# Designing a minibinder against a bacterial CoA pyrophosphatase

The target was a bacterial CoA pyrophosphatase, an enzyme that hydrolyses coenzyme A. The site lay mainly on its loops and neighbouring strands, and the binder was a helical protein of 69 residues.

Target sequence: MLRESAVLVPIFRDAAGELRVVMVHRGSRGAHGGQLAFPGGKHDPEDATLLATALRETREEVGLTTASIEVLAPLPVIETLTTGFRITPFLARIIPPPTWKFQQPEIAGVLEIPLRHLADPATFGEEEWQLPGWAAPARVSFWRVGPHHLWGASYRILRPLLPRLLAGEWTF

Starting binder: DEEMEMLIEIFEENIDEQLAGLTEEKIDGMEEWFRRVKEYSERAFNVFLKKFEEFGSPNALKLRRRLLQ

Structure prediction before any mutation:
Amino acid sequence: MLRESAVLVPIFRDAAGELRVVMVHRGSRGAHGGQLAFPGGKHDPEDATLLATALRETREEVGLTTASIEVLAPLPVIETLTTGFRITPFLARIIPPPTWKFQQPEIAGVLEIPLRHLADPATFGEEEWQLPGWAAPARVSFWRVGPHHLWGASYRILRPLLPRLLAGEWTF
Amino acid sequence: DEEMEMLIEIFEENIDEQLAGLTEEKIDGMEEWFRRVKEYSERAFNVFLKKFEEFGSPNALKLRRRLLQ
């Protein structure tokens, strides 16, 4: 029923000791143009597992190879109604390259976002949406990352994970 | 198009609040919203119909019956 997909949640500790998560800024030509997302994509029949999907897509999109990736854990699955996907995320420790080489034009950029930035209360924002016919107002939560809003599936993956990362549940 | 996808995602993330707030008076408006959802995406529409059934309140079930007609 839902189409299977997988993403990598890549984390590293920079030279100053700060934890960073790697995300991509997808180009405006895609269905979710201009959004921040994790590297990843649809399951391909040639992928033996959803982890293989995440690793293949990461290599294709940002050039990060398995030699630079240590998978730590699967994370809770996210389902999306509008695209009909079941998204399986994988937490990974990585060794970032000196320069990101990413798949243009699909990927417009790669961001290394400090986890401390996401934890700052000033980074959080909320918007209220109401259409005629809706029975109640709806609230949309997001994080500000430069000119971008991080929301949706990527936010749903990272928000519950962030306190666990900062508490040192895993080593990077 | 992209706007409608965004609205459907926002609605879905808030569906419990929407169905809990659904009074008899608001059924007509909600029906109109979901006919727009159906025009845009049959997949999303069918998923929401299942969520109405799972929520199970009298007004959610009444809305579901109207949408199936």

All structures and outcomes here were computed, with predicted complexes judged at their interface, and none was measured. Each trial added mutations to the baseline, the best design up to that point.

## Helix 1 and the loop that follows it

In trial 1, with Phe11Arg/Glu12Leu, the binder was expected to bind far less tightly. In helix 1, Phe11 had rested against target Trp134, and Glu12 against target Leu81. The variant had no reliable pose, so neither mutation could be singled out, although a charged side chain may be a poor substitute in an aromatic contact.

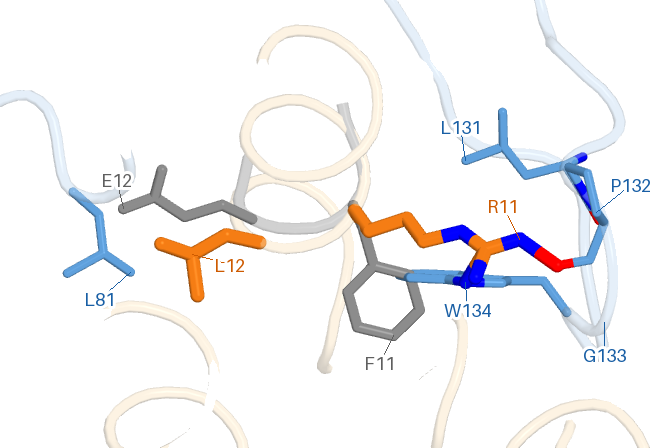
Phe11Arg/Glu12Leu near target Leu81 and Trp134, with old side chains gray, new ones orange and target residues blue. Dashes in these pictures mark polar contacts in a single prediction; the discussion ignores those that don't recur across predictions.

In trial 2, Glu5Ser/Glu12Thr/Leu22Glu produced much looser predicted binding than the baseline. Binder Glu5 had grazed target Thr82, Glu12 had met Leu81, and loop residue Leu22 had lain against Ala135. Again no dependable pose emerged. Both trials had replaced Glu12, a hint that it mattered.

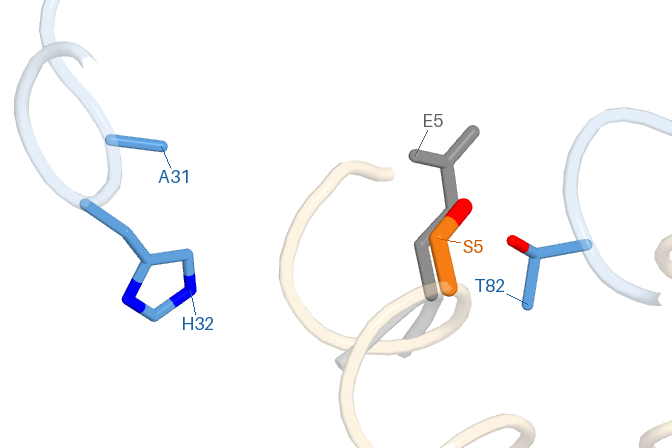
Glu5Ser beside target Ala31, His32 and Thr82.

In silico, Glu5Ser/Gly21Asn in trial 3 raised affinity, and the pair entered the baseline. Binder Ser5 merely brushed target Thr83, but Asn21, at the end of helix 1, settled against Ala135 and Ala136, where glycine had hardly reached. Binder Glu9 also gained contact with Trp151. The added side chain at position 21 plausibly helped, though it was not tested alone.

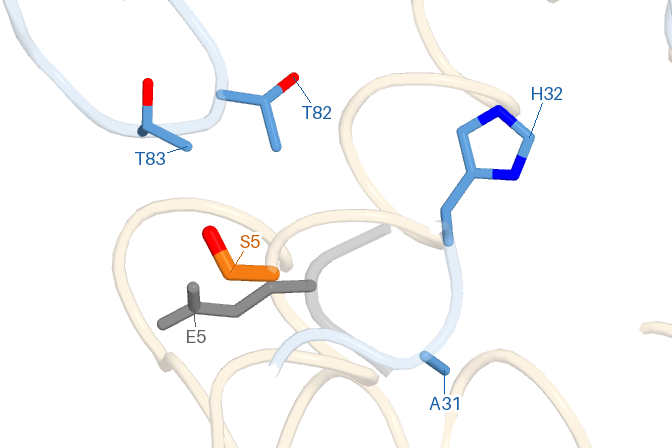
Glu5Ser with target Ala31, His32, Thr82 and Thr83.

Swapped into the baseline in trial 4, Gln18His/Leu22Ile severely impaired predicted binding. Binder Gln18 had hydrogen-bonded to the backbone of target Ala135 and Ala136. Histidine touched Trp134 but kept only the Ala136 bond, while Ile22 nearly lost Ala135. A flexible amide may fit this exposed backbone better than a rigid ring.

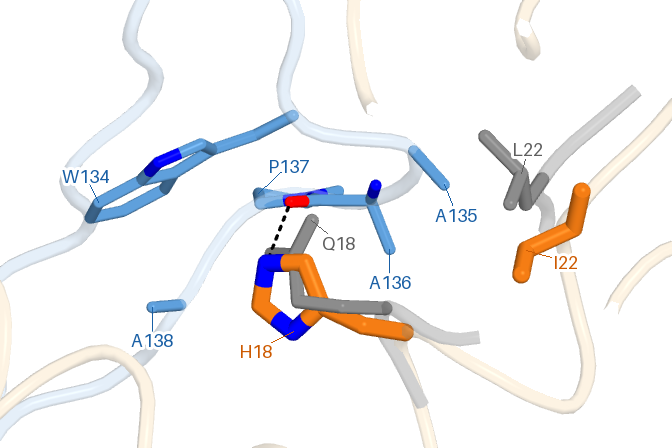
Gln18His/Leu22Ile along the target loop from Trp134 to Ala138.

## The faces of helices 1 and 3

In trial 5, with Met6Arg/Phe48Gln, the binder was expected to bind less tightly. Arg6 kept methionine's contacts with target Trp129 and Trp151, lost His32 and formed a salt bridge with Glu127. In helix 3, Gln48 met Leu81 where phenylalanine had met Thr82, and binder Leu22 left Ala135. The salt bridge apparently did not repay the loss of two hydrophobic side chains.

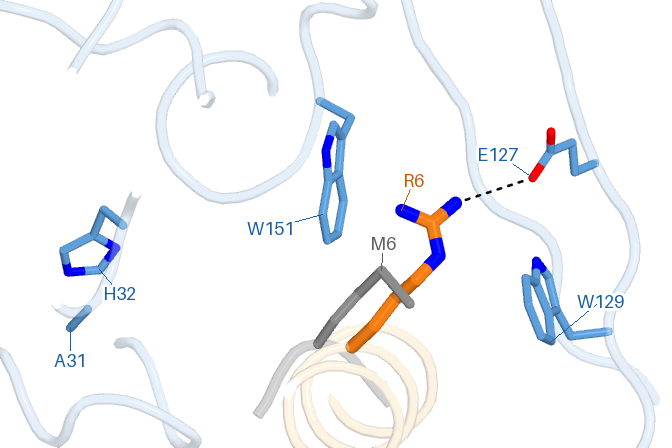
Met6Arg among target His32, Glu127, Trp129 and Trp151.

In trial 6, Glu9Ser/Ala44Glu gave much looser computed binding than the baseline. Binder position 9 still touched target Trp151, and position 44 still touched Thr82, while binder Arg43 came close to the similarly charged target Arg3. Repulsion may have contributed, but the contacts explained little of so large a loss.

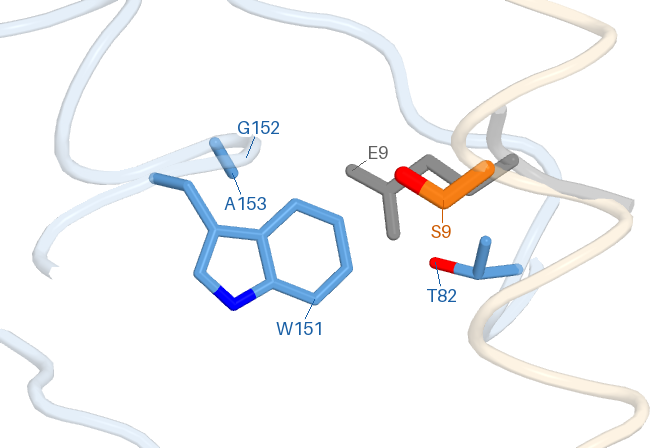
Glu9Ser near target Thr82, Trp151 and Gly152.

In silico, Glu3Tyr/Lys51Phe/Phe55His in trial 7 increased affinity, and all three were carried forward. Binder position 3 traded a glancing contact with target Ala31 for one with Trp129, and position 55 stayed off the interface. Phe51, however, reached Leu81, which lysine had not steadily touched. Binder Arg43 gained Thr83 as Leu22 lost Ala135. Covering the leucine with a nonpolar ring was a likely, but unisolated, source of the gain.

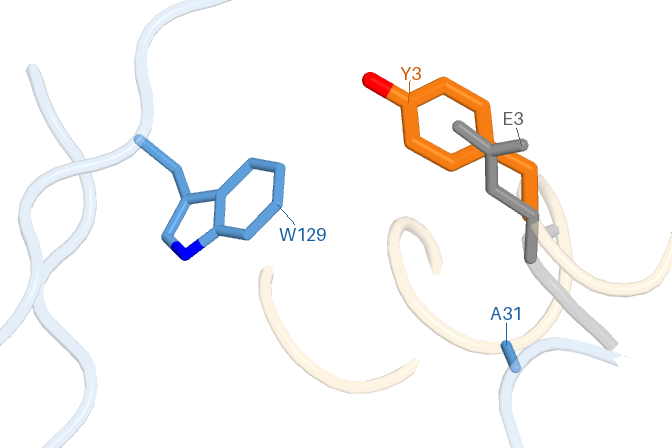
Glu3Tyr beside target Ala31 and Trp129.

Introduced into this new baseline in trial 8, Ser5Glu/Glu12Ala weakened predicted binding. Binder Glu12 had been lying against target Leu81 and Thr82, hydrogen-bonding to the backbone of both and to the Thr82 side chain. Alanine offered none of those bonds and touched only Thr82. The restored Glu5 reached Thr83, but binder Arg43 lost Thr82 and Thr83, and Val47 lost Thr82.

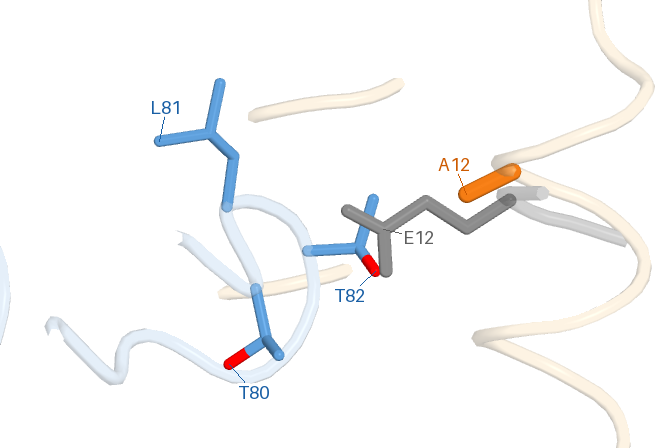
Glu12Ala facing target Thr80, Leu81 and Thr82.

In trial 9, with Glu9Asp/Glu12Trp, the binder was expected to bind far more weakly. Asp9 hydrogen-bonded to target Thr82, whereas Glu9 had only skimmed Gln35 and Trp151, and binder Glu13 gained a salt bridge with Arg156. Yet Trp12 simply leaned on Leu81 without hydrogen bonds, and Arg43 and Val47 lost the same contacts as in trial 8. New polar contacts nearby seemed unable to replace those of Glu12.

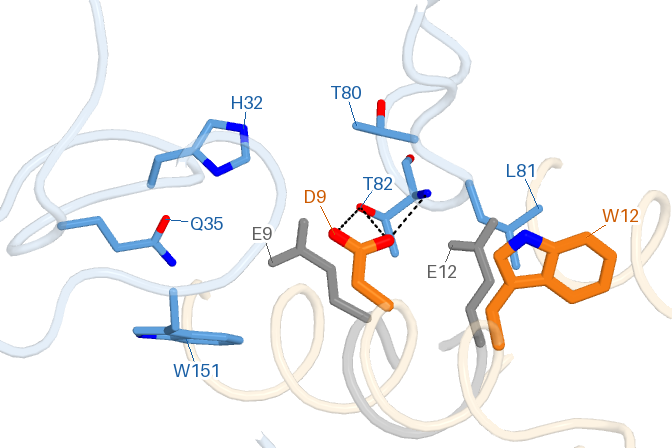
Glu9Asp/Glu12Trp with target Gln35, Leu81, Thr82 and Trp151.

## The target's tryptophans and its Leu81 loop

In trial 10, Leu7Trp/Glu13Lys produced looser predicted binding than the baseline. Binder Trp7 added target Val140 and Trp151 to leucine's partners, Trp129, Leu131 and Trp134. The pose shifted, however: binder Met6 lost Trp129, and Ile10 lost Trp129 and Val140, although Tyr3 and Ser5 found new contacts. Lys13 gave up glutamate's faint contacts with Gly152 and Arg156. The bulky indole probably displaced its neighbours.

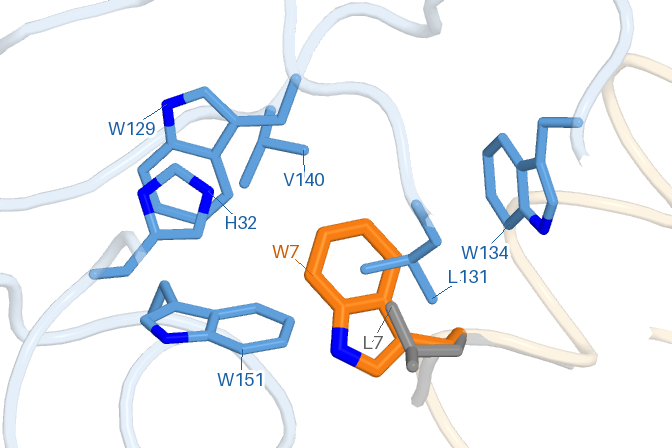
Leu7Trp among target Trp129, Leu131, Trp134, Val140 and Trp151, with the old binder laid onto the new pose.

In silico, Glu12Lys/Asn21Phe/Phe51His in trial 11 sharply lowered affinity. Binder Lys12 touched target Leu81 without glutamate's hydrogen bonds, His51 lost Leu81, and Phe21 retained Ala135 and Ala136. Binder Ser5, Ile8 and Glu9 gained contacts at Leu81 or Thr82, but Arg43 and Val47 again slipped off the threonines. That recurring loss suggested that Glu12 helped hold this loop against helix 3.

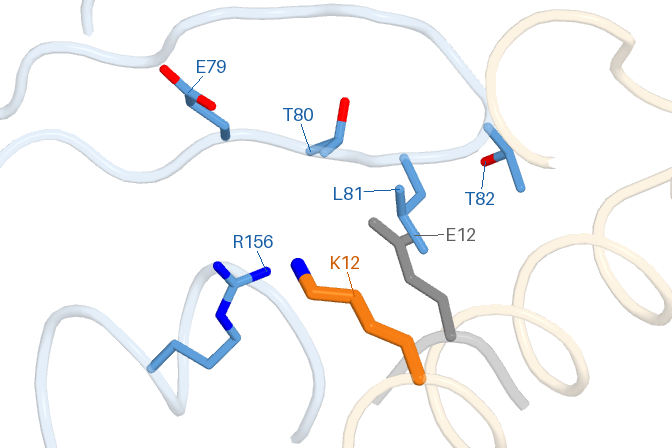
Glu12Lys near target Glu79, Leu81, Thr82 and Arg156.

Placed in the baseline in trial 12, Tyr3Phe/Ala44Arg left predicted binding about the same, and was not kept. Binder Phe3 sat more firmly on target Trp129, and Arg44 added a hydrogen bond to its Thr82 contact. Meanwhile, binder Leu7 lost Trp134, Ile8 lost Thr82, and Arg43 approached target Arg3. Gains and losses may have cancelled, but position 44 evidently had room for a long side chain.

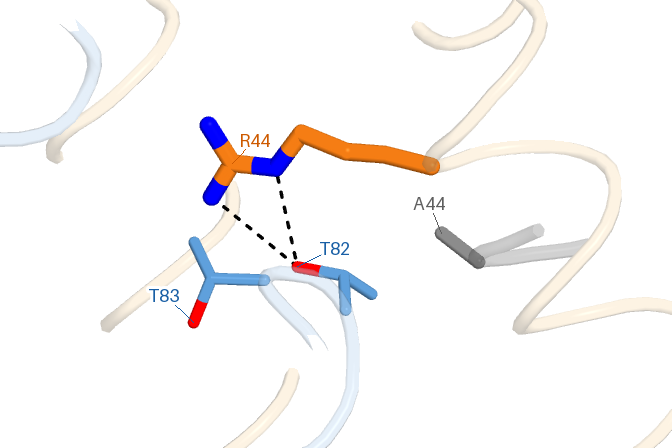
Ala44Arg beside target Thr82 and Thr83.

In trial 13, with Glu9Leu/Phe11Met, the binder was expected to bind about as tightly, so the baseline stood. Leu9 lay against target Thr80 and Thr83 instead of skimming Gln35 and Trp151, and binder Leu22 regained Ala135. Met11 preserved the Trp134 contact, suggesting that a nonpolar side chain could serve there without being aromatic.

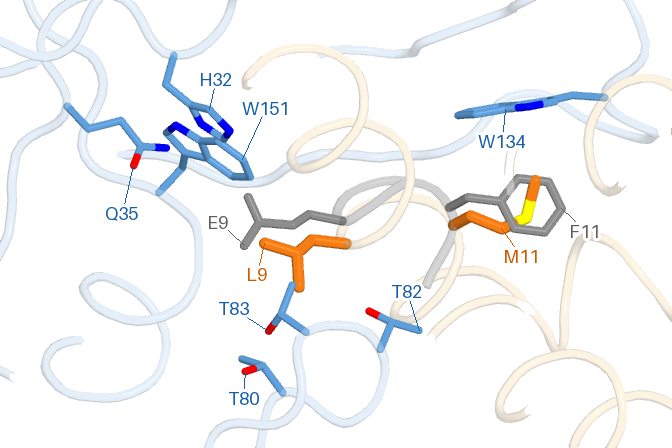
Glu9Leu/Phe11Met with target Thr80, Thr83, Trp134 and Trp151.

## The binder's body and its interface margins

In trial 14, Phe34Leu/Phe52Ile produced tighter predicted binding, and became the baseline. Neither position, in helices 2 and 3 respectively, steadily touched the target before or after. Binder Gln18 gained contact with target Trp134. Smaller hydrophobic residues may have let the helices settle differently, but direct contacts did not explain the gain.

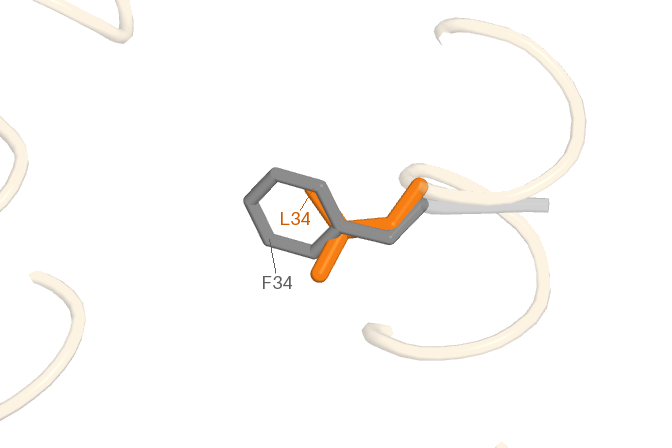
Phe34Leu, with no target residue close enough to be drawn.

In silico, Arg43Ile/Val47Asp/Leu61Met in trial 15 greatly reduced affinity. Binder Arg43 had hydrogen-bonded to the backbone of target Met1 and stretched along Thr82, Thr83 and Gly84; isoleucine reached only Gly84. Asp47 lost Thr82 and put a charge against nonpolar Leu81, while position 61, in helix 4, stayed off the target. Helix 1 contacts also suffered, including Glu12's bond to the Thr82 side chain, suggesting that the two helices supported each other.

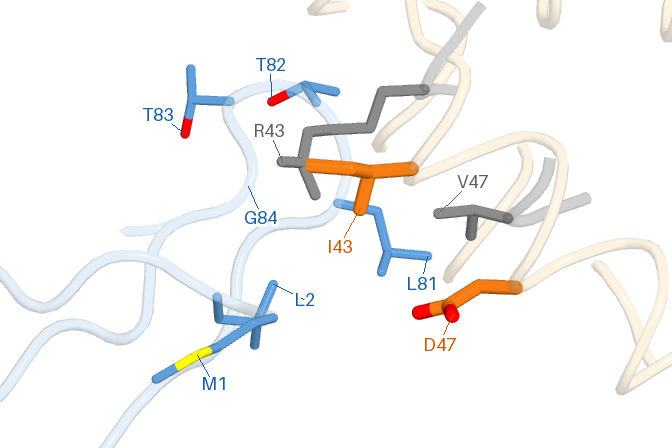
Arg43Ile/Val47Asp near target Met1 and the loop from Leu81 to Gly84.

Swapped into the baseline in trial 16, Asn14Ile/Ala44His badly impaired predicted binding. Binder Asn14 had rested on target Ala138, and Ala44 on Thr82. No trustworthy pose remained, so the cause was unresolved. Since arginine had been tolerated at position 44, size alone there seemed an unlikely explanation.

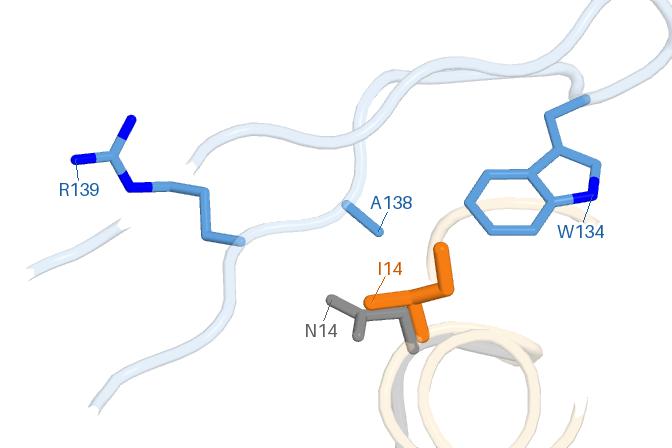
Asn14Ile near target Trp134, Ala138 and Arg139, with the variant laid onto the earlier design's pose.

## The interface as a whole

The best design came from trial 14 and carried Glu3Tyr/Glu5Ser/Gly21Asn/Phe34Leu/Lys51Phe/Phe52Ile/Phe55His. It was predicted to bind far better than the starting binder, with a confidently modelled interface.

Final binder: DEYMSMLIEIFEENIDEQLANLTEEKIDGMEEWLRRVKEYSERAFNVFLKFIEEHGSPNALKLRRRLLQ

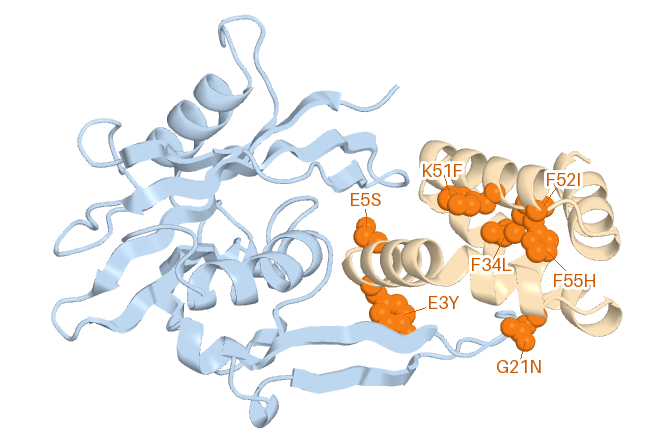
The whole final complex, with the target pale blue, the binder pale orange and side chains that differ from the start as orange spheres.

The predictions favored hydrophobic cover for the target's tryptophans: binder Met6, Leu7 and Ile10 over Trp129 and its neighbours, and Met30, Trp33 and a phenylalanine or methionine at position 11 around Trp134. The adjoining target loop suited polar partners, with binder Gln18 and Lys26 bonding to its backbone and Asn14 and Asn21 resting on its alanines.

At target Leu81 and Thr82, they favored the hydrogen bonds of binder Glu12, flanked by nonpolar Val47, Phe48 and Phe51 and the long side chain of Arg43. Every variant lacking Glu12 fared worse, though each carried other mutations too. With the same caveat, the predictions argued against extra bulk at position 7, arginine at 6 or 11, acidic residues at 44 or 47, and trading established hydrogen bonds or nonpolar packing for a new salt bridge.